An exposed β-strand poses a mixed chemical problem: its backbone offers hydrogen bonds, while its side chains place charged and nonpolar groups close together. The site considered here, on a bacterial Rieske domain-containing protein, is such a surface, and the binder is a 66-residue minibinder. Every effect described comes from comparing predicted interfaces, so structures and outcomes alike are computed rather than measured.

The target sequence is: MPRPFMSSSEHDVGAVTDFQVGRPHRVEIDGRALVILNVGDRIYAVRDICPHQGARLSDGQCKSRLRVTAVGTQPEIQADDLVLQCAWHGWMFDLDTGRALTENDSARVRTYSARVQDSRVLVDTT

The starting binder is: GEEPYRDFERYLARKIREAAENGDPEFRLEELPPGPGEEPAPPGTRYYLLDTPLLYQIYEEYRRLQ

The two are predicted to dock like this:
Amino acid sequence: MPRPFMSSSEHDVGAVTDFQVGRPHRVEIDGRALVILNVGDRIYAVRDICPHQGARLSDGQCKSRLRVTAVGTQPEIQADDLVLQCAWHGWMFDLDTGRALTENDSARVRTYSARVQDSRVLVDTT
Amino acid sequence: GEEPYRDFERYLARKIREAAENGDPEFRLEELPPGPGEEPAPPGTRYYLLDTPLLYQIYEEYRRLQ
Repeated sequence: MPRPFMSSSEHDVGAVTDFQVGRPHRVEIDGRALVILNVGDRIYAVRDICPHQGARLSDGQCKSRLRVTAVGTQPEIQADDLVLQCAWHGWMFDLDTGRALTENDSARVRTYSARVQDSRVLVDTT
Repeated sequence: GEEPYRDFERYLARKIREAAENGDPEFRLEELPPGPGEEPAPPGTRYYLLDTPLLYQIYEEYRRLQ
């Protein structure tokens, strides 16, 4: 059975090993700058521009949220609780939805679908 | 013996406590309110942010100790 080929809207942005786990990386696709974030079991792709004042989000930091329920119990770590924090003013964006998490609910960064195939990162720009 | 997943979480809790006690500049925990629309958490629940690369590093250290 032939395997599906990369669709015409998908772009190969590099080997999965080029994207250090937990660290934002900038890529350019047809003049668009995106941030790629590898978190081990998933790849995120977002526009590399903070909607607040235009900082590069790739200069920011990926953060994991820890939930600690009662003293002496276990912390809970949820894979879907990842944010990208802008380096300029600390705005934080949910990596699944692109929403700003701290203030203006209307502020968003555009997200793109990304996946790994044959150890390559593919980003769908539609 | 304890469940393996509880072993990592106890390890993580200890590392966080030690870093706070030692004033380790590489450990930065920010306490946050619950996210918008989240289910109510049990009383005493706290939320913290940790740099994702550091969390991954702690997990890899834990695995090497097993």

The binder's second strand pairs with the target, with Arg46, Tyr48, Leu50 and the nearby Thr52 making backbone hydrogen bonds to target Val68, Leu66, Ser64 and Cys62, respectively. All mutations are in the binder, and each design is made from and compared with the parent sequence, the best found up to that point.

The first design combines Glu38→Phe and Tyr47→Phe. Loop residue Glu38 forms a salt bridge with target Arg65, and Tyr47, on the pairing strand, lies against target Arg65 and Arg67. Predicted binding is essentially unchanged, and the parent sequence stays. Phe38 rests on target Arg65 and Phe47 on target Arg67, so aromatic packing may offset the lost ion pair.

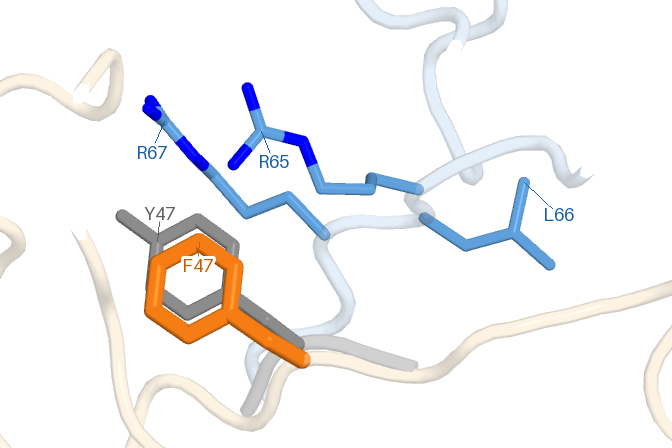
Tyr47→Phe beside target Arg65, Leu66 and Arg67, with the old side chain gray, the new one orange and target residues blue. Dashes in these pictures mark polar contacts in a single prediction; only those that persist from model to model count as bonds in the text.

Tyr47→Phe is next paired with Asp51→Gln, which replaces a strand residue salt-bridged to target Lys63. Again no real change is expected, and neither mutation is kept. Phe47 contacts both target arginines, while Gln51 only grazes target Lys63 and its neighbours, suggesting that the hydroxyl and this salt bridge are dispensable.

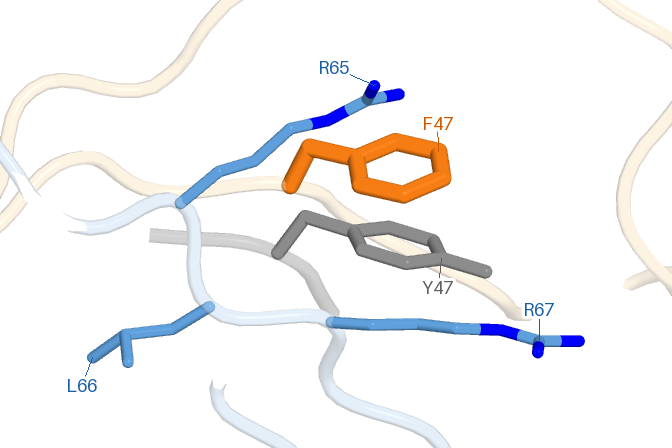
Tyr47→Phe with target Arg65, Leu66 and Arg67.

Thr45→Glu, Leu50→Ala and Asp51→Ile alter residues that touch target Arg67, Leu66 and Lys63, respectively. The predicted loss is large, and the binder cannot be placed reliably. Alanine would leave target Leu66 less covered, a plausible cause that cannot be separated from the other two mutations.

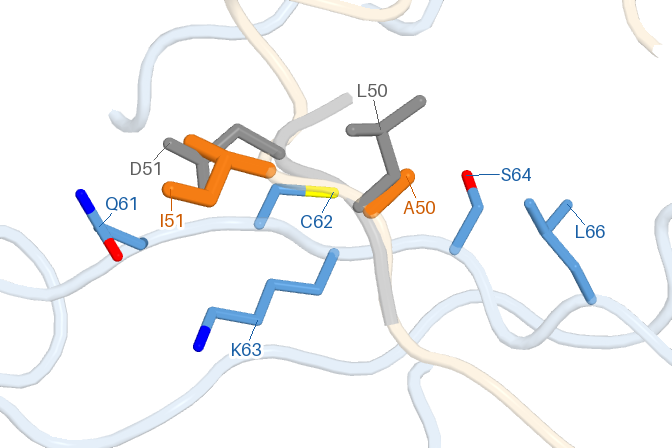
Leu50→Ala and Asp51→Ile near target Lys63, Ser64 and Leu66.

Glu9→Gln changes a first-helix residue with no steady partner, and Arg46→Ala one whose backbone bonds to target Val68. The pair is predicted to be neutral and is not adopted. Gln9 packs against target Ile77 and bonds to its backbone. Ala46 keeps the strand pairing, as suits an interaction made by the main chain.

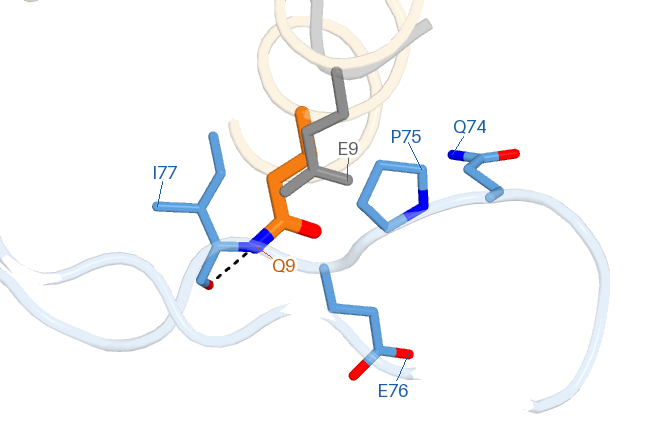
Glu9→Gln beside target Gln74 through Ile77.

Glu21→Arg, in the first helix, and Glu39→Pro, in the loop before the pairing strand, replace residues with no consistent target contact. This design is expected to be a stronger binder and becomes the parent sequence. Neither new residue engages the target, although binder Gly44 gains a backbone hydrogen bond to target Ala70. That bond also appears in the preceding neutral design, so the contacts do not explain the gain; a stiffer loop is one possibility.

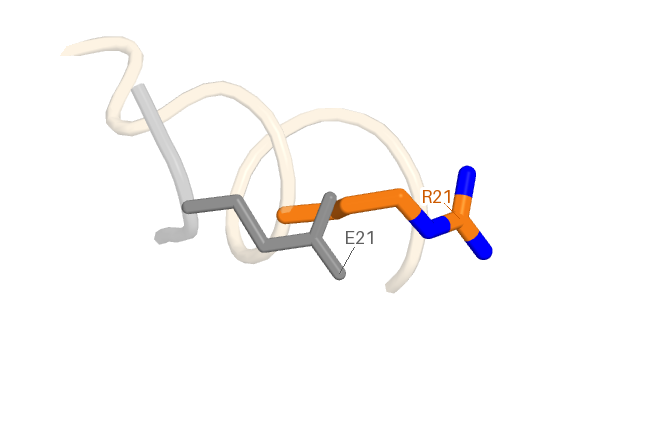
Glu21→Arg, with no target residue near enough to be drawn.

The next design carries Glu9→His, Leu12→Ile, Leu32→Glu and Glu38→Arg. In the model of the new parent sequence, Glu9 touches target Ile77 and Gln78, Leu12 target Leu66 and Ile77, and Leu32 target Met92, while Glu38 pairs with target Arg65. Together the mutations are expected to hurt badly. His9 and Ile12 lose steady contact, while Glu32 and Arg38 form salt bridges with target Arg65 and Asp81, respectively. The new ion pairs apparently cannot replace the nonpolar packing.

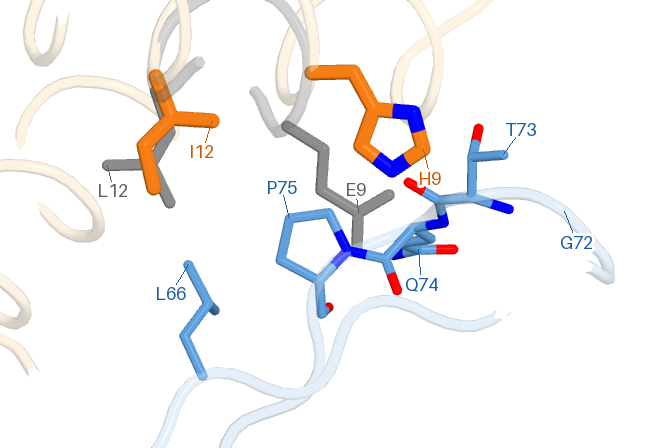
Glu9→His and Leu12→Ile near target Leu66, Gln74 and Pro75, with the old binder laid onto the new pose.

Arg6→Met, Glu9→Asp, Pro36→Asp and Tyr48→Lys come together. Arg6 pairs with target Glu76, Glu9 touches target Ile77, Pro36 meets target Asp105, and Tyr48 covers target Val68. A much weaker binder is expected, with no dependable pose. Exchanging a ring for a charge beside valine may contribute, as may bringing two aspartates together.

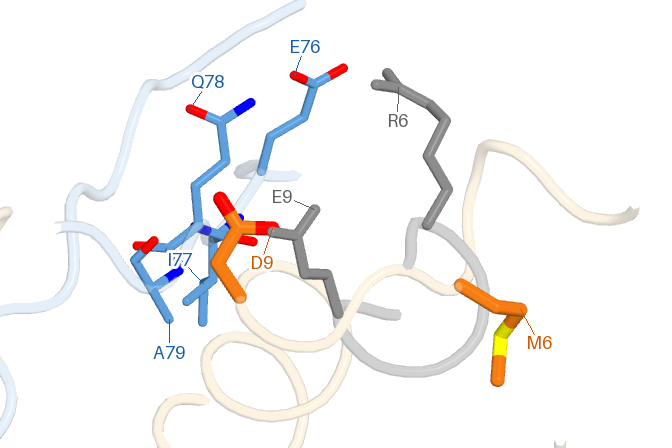
Glu9→Asp and Arg6→Met, laid onto the parent pose near target Glu76 through Ala79.

Ile16→Tyr and Tyr56→Glu accompany Tyr47→Phe. Ile16 brushes target Leu66 and Ile77, Tyr56 in the second helix rests on target Val21, and Tyr47 lies on the two target arginines. The result is a predicted loss. Phe47 keeps its partners, but Tyr16 has no steady one, Glu56 scarcely reaches target Val21, and binder Ala13 leaves target Ile77. Since Phe47 is tolerated in earlier designs, the helix mutations are the likelier cause.

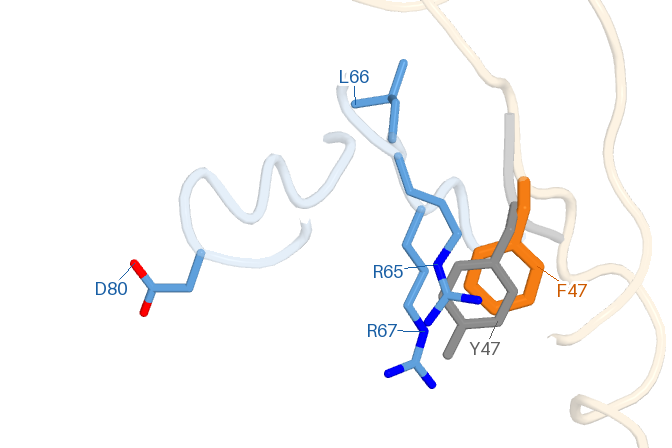
Tyr47→Phe with target Arg65, Arg67 and Asp80.

In the design with Arg17→Lys, Glu38→Tyr and Asp51→Tyr, the replaced Glu38 bridges to target Arg65, while Arg17 skims target Pro75 and Asp51 now only skims target Gln61 to Lys63. Predicted binding falls steeply, and no reliable complex emerges. A ring at position 51 might crowd the end of the strand, but the cause is unresolved.

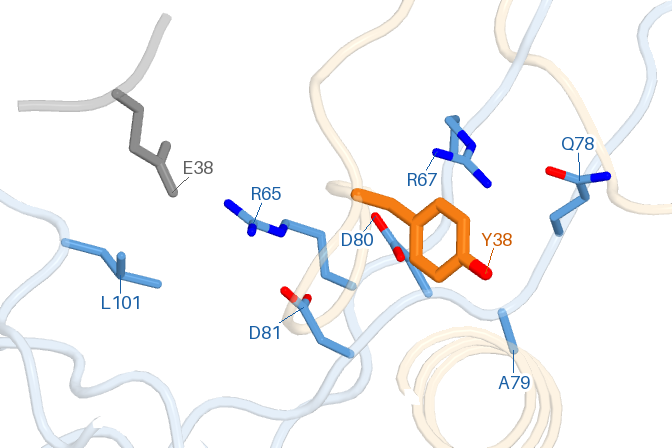
Glu38→Tyr, laid onto the parent pose near target Arg65, Arg67 and Asp81.

Glu9→Met, Glu30→Asn and Tyr47→Gln affect, in turn, packing against target Ile77, a salt bridge from the first strand to target Lys63, and the ring over target Arg65 and Arg67. They are expected to hurt greatly, leaving the binder's placement uncertain. Removing both an acid and a ring from this basic face may be responsible.

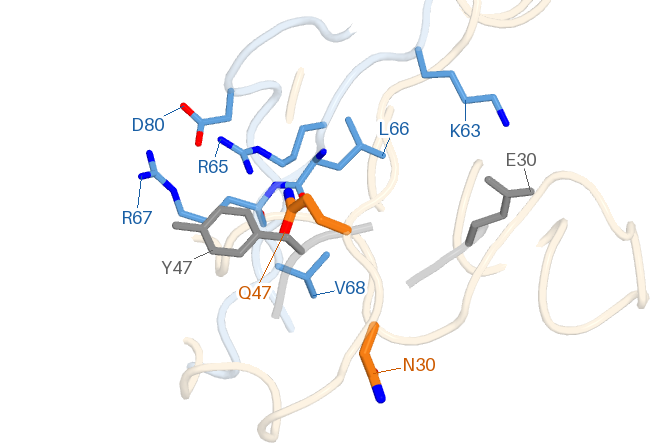
Tyr47→Gln and Glu30→Asn, laid onto the parent pose beside target Lys63, Arg65 and Arg67.

Arg46→Lys and Leu49→His both lie in the pairing strand, where Arg46 bonds to target Val68 and Leu49 sits among target Lys63, Arg65 and Met92. A large loss is predicted, without a trustworthy pose. Because position 46 tolerates even alanine, suspicion falls on His49, whose polar ring probably fits poorly against methionine and the aliphatic stems of the basic residues.

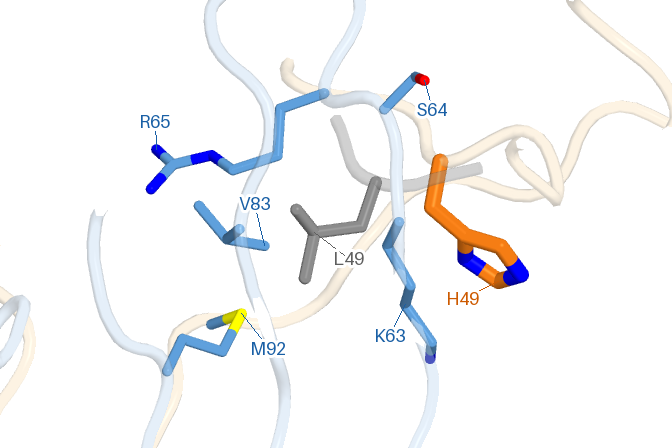
Leu49→His among target Lys63, Arg65 and Met92.

Tyr47→Asn, Leu50→Ile, Thr52→Tyr and Pro53→Glu run from the strand into the second helix. Tyr47 covers target Arg65 and Arg67, Leu50 touches target Leu66, Thr52 hydrogen-bonds along target Cys62 to Ser64, and Pro53 meets target Gly22 and Arg23. The prediction is about even, so the parent sequence stands. Asn47 makes little contact, but Ile50 and Tyr52 preserve the backbone pairing, Tyr52 reaches target Val39, and Glu53 bonds to target Gln20. Gains and losses may cancel.

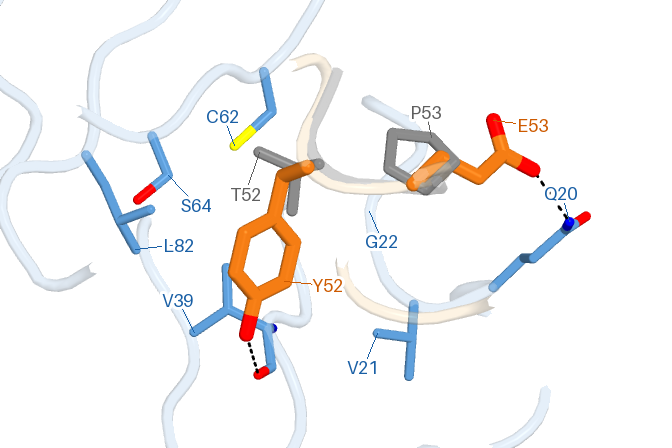
Thr52→Tyr and Pro53→Glu near target Gln20, Val39 and Cys62.

Ala13→Glu, Pro36→Ile, Asp51→Glu and Thr52→Lys replace contacts with target Ile77 and Asp105 and, for the latter two, the region around target Cys62. This is expected to be a far weaker binder, and its pose is undetermined. Charges at the closely packed positions 13 and 52 could be costly to bury.

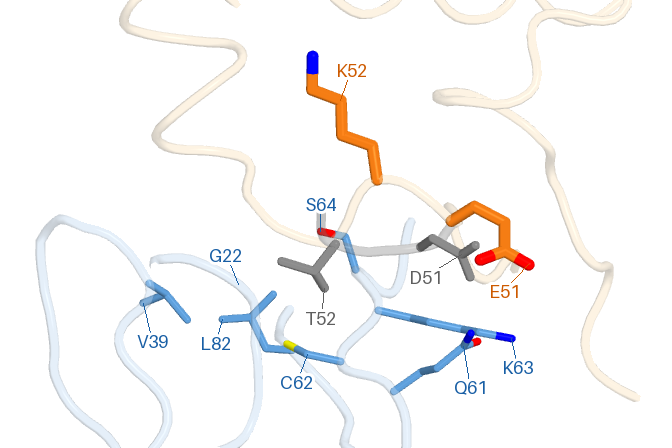
Thr52→Lys and Asp51→Glu near target Cys62, Lys63 and Leu82.

Another design combines Glu30→Asp, Glu38→Leu, Thr45→Ser and Leu49→Val. The glutamates pair with target Lys63 and Arg65, Thr45 touches target Arg67 and Thr69, and Leu49 reaches target Met92. The outcome is a heavy predicted loss with no secure placement. Shorter side chains at positions 30 and 49 may fall short of their partners despite their similar chemistry.

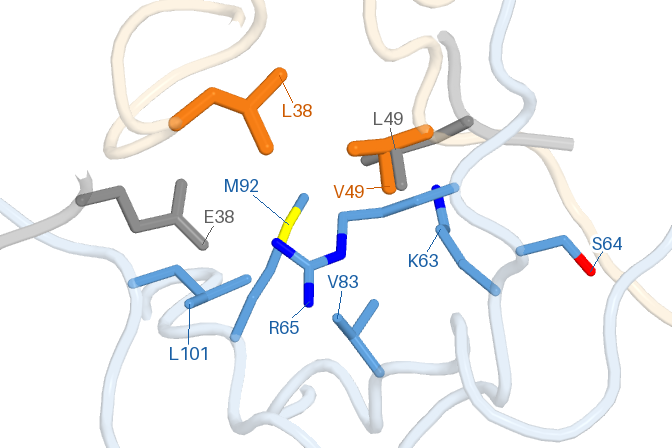
Leu49→Val and Glu38→Leu with target Lys63, Arg65 and Met92.

Arg17→Leu, Gly35→Leu, Arg46→Lys and Asp51→Ser follow. Arg46 bonds through its backbone to target Val68, while Arg17, Gly35 and Asp51 only graze target Pro75, Leu101 and Lys63, respectively. The set is expected to help, and all four mutations enter the parent sequence. Leu17 packs against target Val68 and Pro75, and Leu35 against target Arg65 and Leu101, while Lys46 and Ser51 behave much like their predecessors. Binder Arg10 also gains a hydrogen bond to target Gln74. Added nonpolar burial is the likely reason, though neither leucine is tested alone.

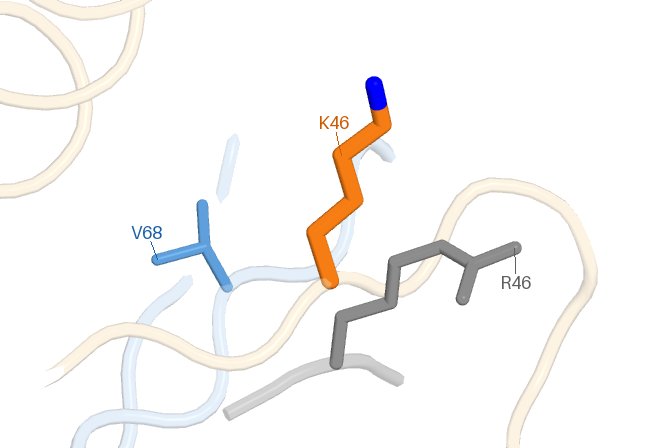
Arg46→Lys opposite target Val68.

In the second helix, Pro53→Arg and Leu55→Ile replace a residue resting on target Gly22 and one skimming target Ser64. A weaker binder is expected. Arg53 keeps the glycine contact but approaches the like charge of target Arg23, and binder Leu17 loses target Val68. Repulsion or a shift caused by β-branched Ile55 could contribute, but this design cannot distinguish them.

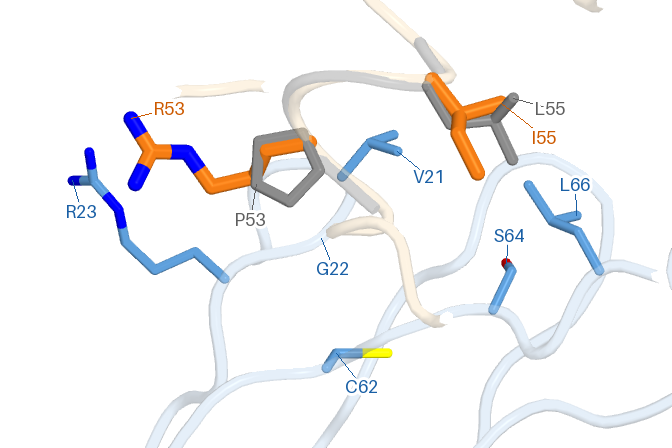
Pro53→Arg and Leu55→Ile near target Gly22, Arg23 and Ser64.

Pro53→Arg is then combined with Glu9→Arg and Tyr56→Gln. Here Pro53 touches target Gly22, Glu9 just reaches target Ile77, and Tyr56 lies on target Val21 and Gly40. The combination gives a predicted gain and becomes the parent sequence. Arg9 packs against target Ile77 and binder Arg10 against target Glu76, while Gln56 retains little contact. Arg53 still lies near target Arg23, so that proximity does not by itself dictate a loss. Closer seating of the first helix may outweigh it.

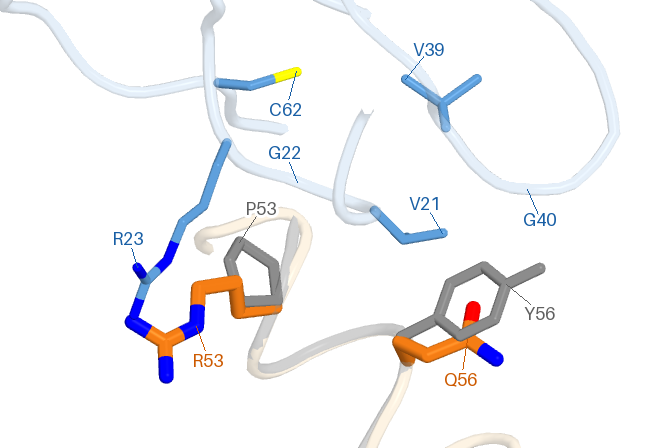
Pro53→Arg and Tyr56→Gln near target Val21, Gly22 and Arg23.

Lys46→Tyr, Tyr47→Trp and Ser51→Phe change strand residues that bond to target Val68, cover target Arg65 and Arg67, and brush target Cys62 and Lys63, respectively. They are expected to hurt severely, and no credible pose remains. The larger rings may obstruct the close approach that strand pairing needs.

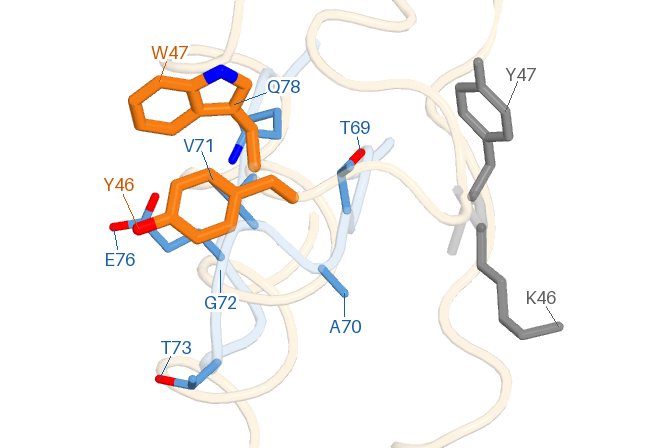
Lys46→Tyr and Tyr47→Trp, laid onto the parent pose near target Thr69, Ala70 and Val71.

The best design overall therefore carries Glu9→Arg, Arg17→Leu, Glu21→Arg, Gly35→Leu, Glu39→Pro, Arg46→Lys, Asp51→Ser, Pro53→Arg and Tyr56→Gln. Its interface is modelled with confidence, and it is expected to be a much stronger binder than the start.

Its sequence is: GEEPYRDFRRYLARKILEAARNGDPEFRLEELPPLPGEPPAPPGTKYYLLSTRLLQQIYEEYRRLQ

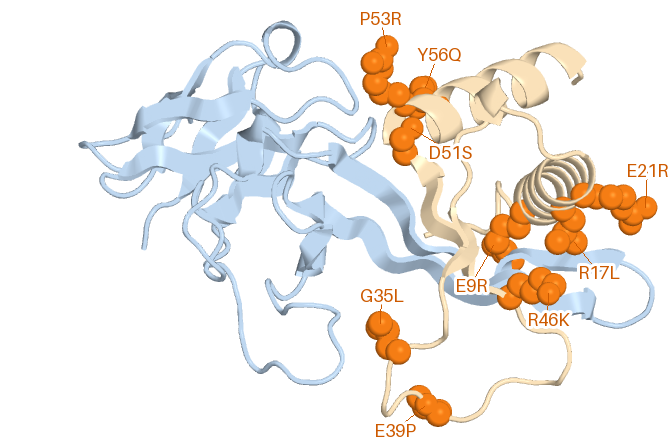
The whole final complex, with the target pale blue, the binder pale orange and side chains that differ from the start as orange spheres.

The predictions favor a binder whose backbone at positions 46, 48, 50 and 52 pairs with the target strand from Val68 to Cys62. On one face, binder Tyr48 and a leucine or isoleucine at 50 cover target Val68 and Leu66. On the other, binder Leu32 and Leu49 pack against target Met92 and Arg65, while binder Glu30 and Glu38 meet the charges of target Lys63 and Arg65, although the Glu38 bridge appears replaceable. Around this core, the predictions favor nonpolar side chains at binder positions 12, 13 and 17, against target Pro75 and Ile77, and a leucine at 35 reaching target Leu101.

The changes to avoid, as inferred from designs with several mutations, are charges at binder positions 13, 32 and 48, a polar or shorter residue at 49, truncation at 50, replacement of Glu30, and bulky hydrophobic groups at 51, where serine or glutamine is tolerated. Overall, the predictions favor keeping the strand paired and extending the packing around it over trading that packing for new salt bridges.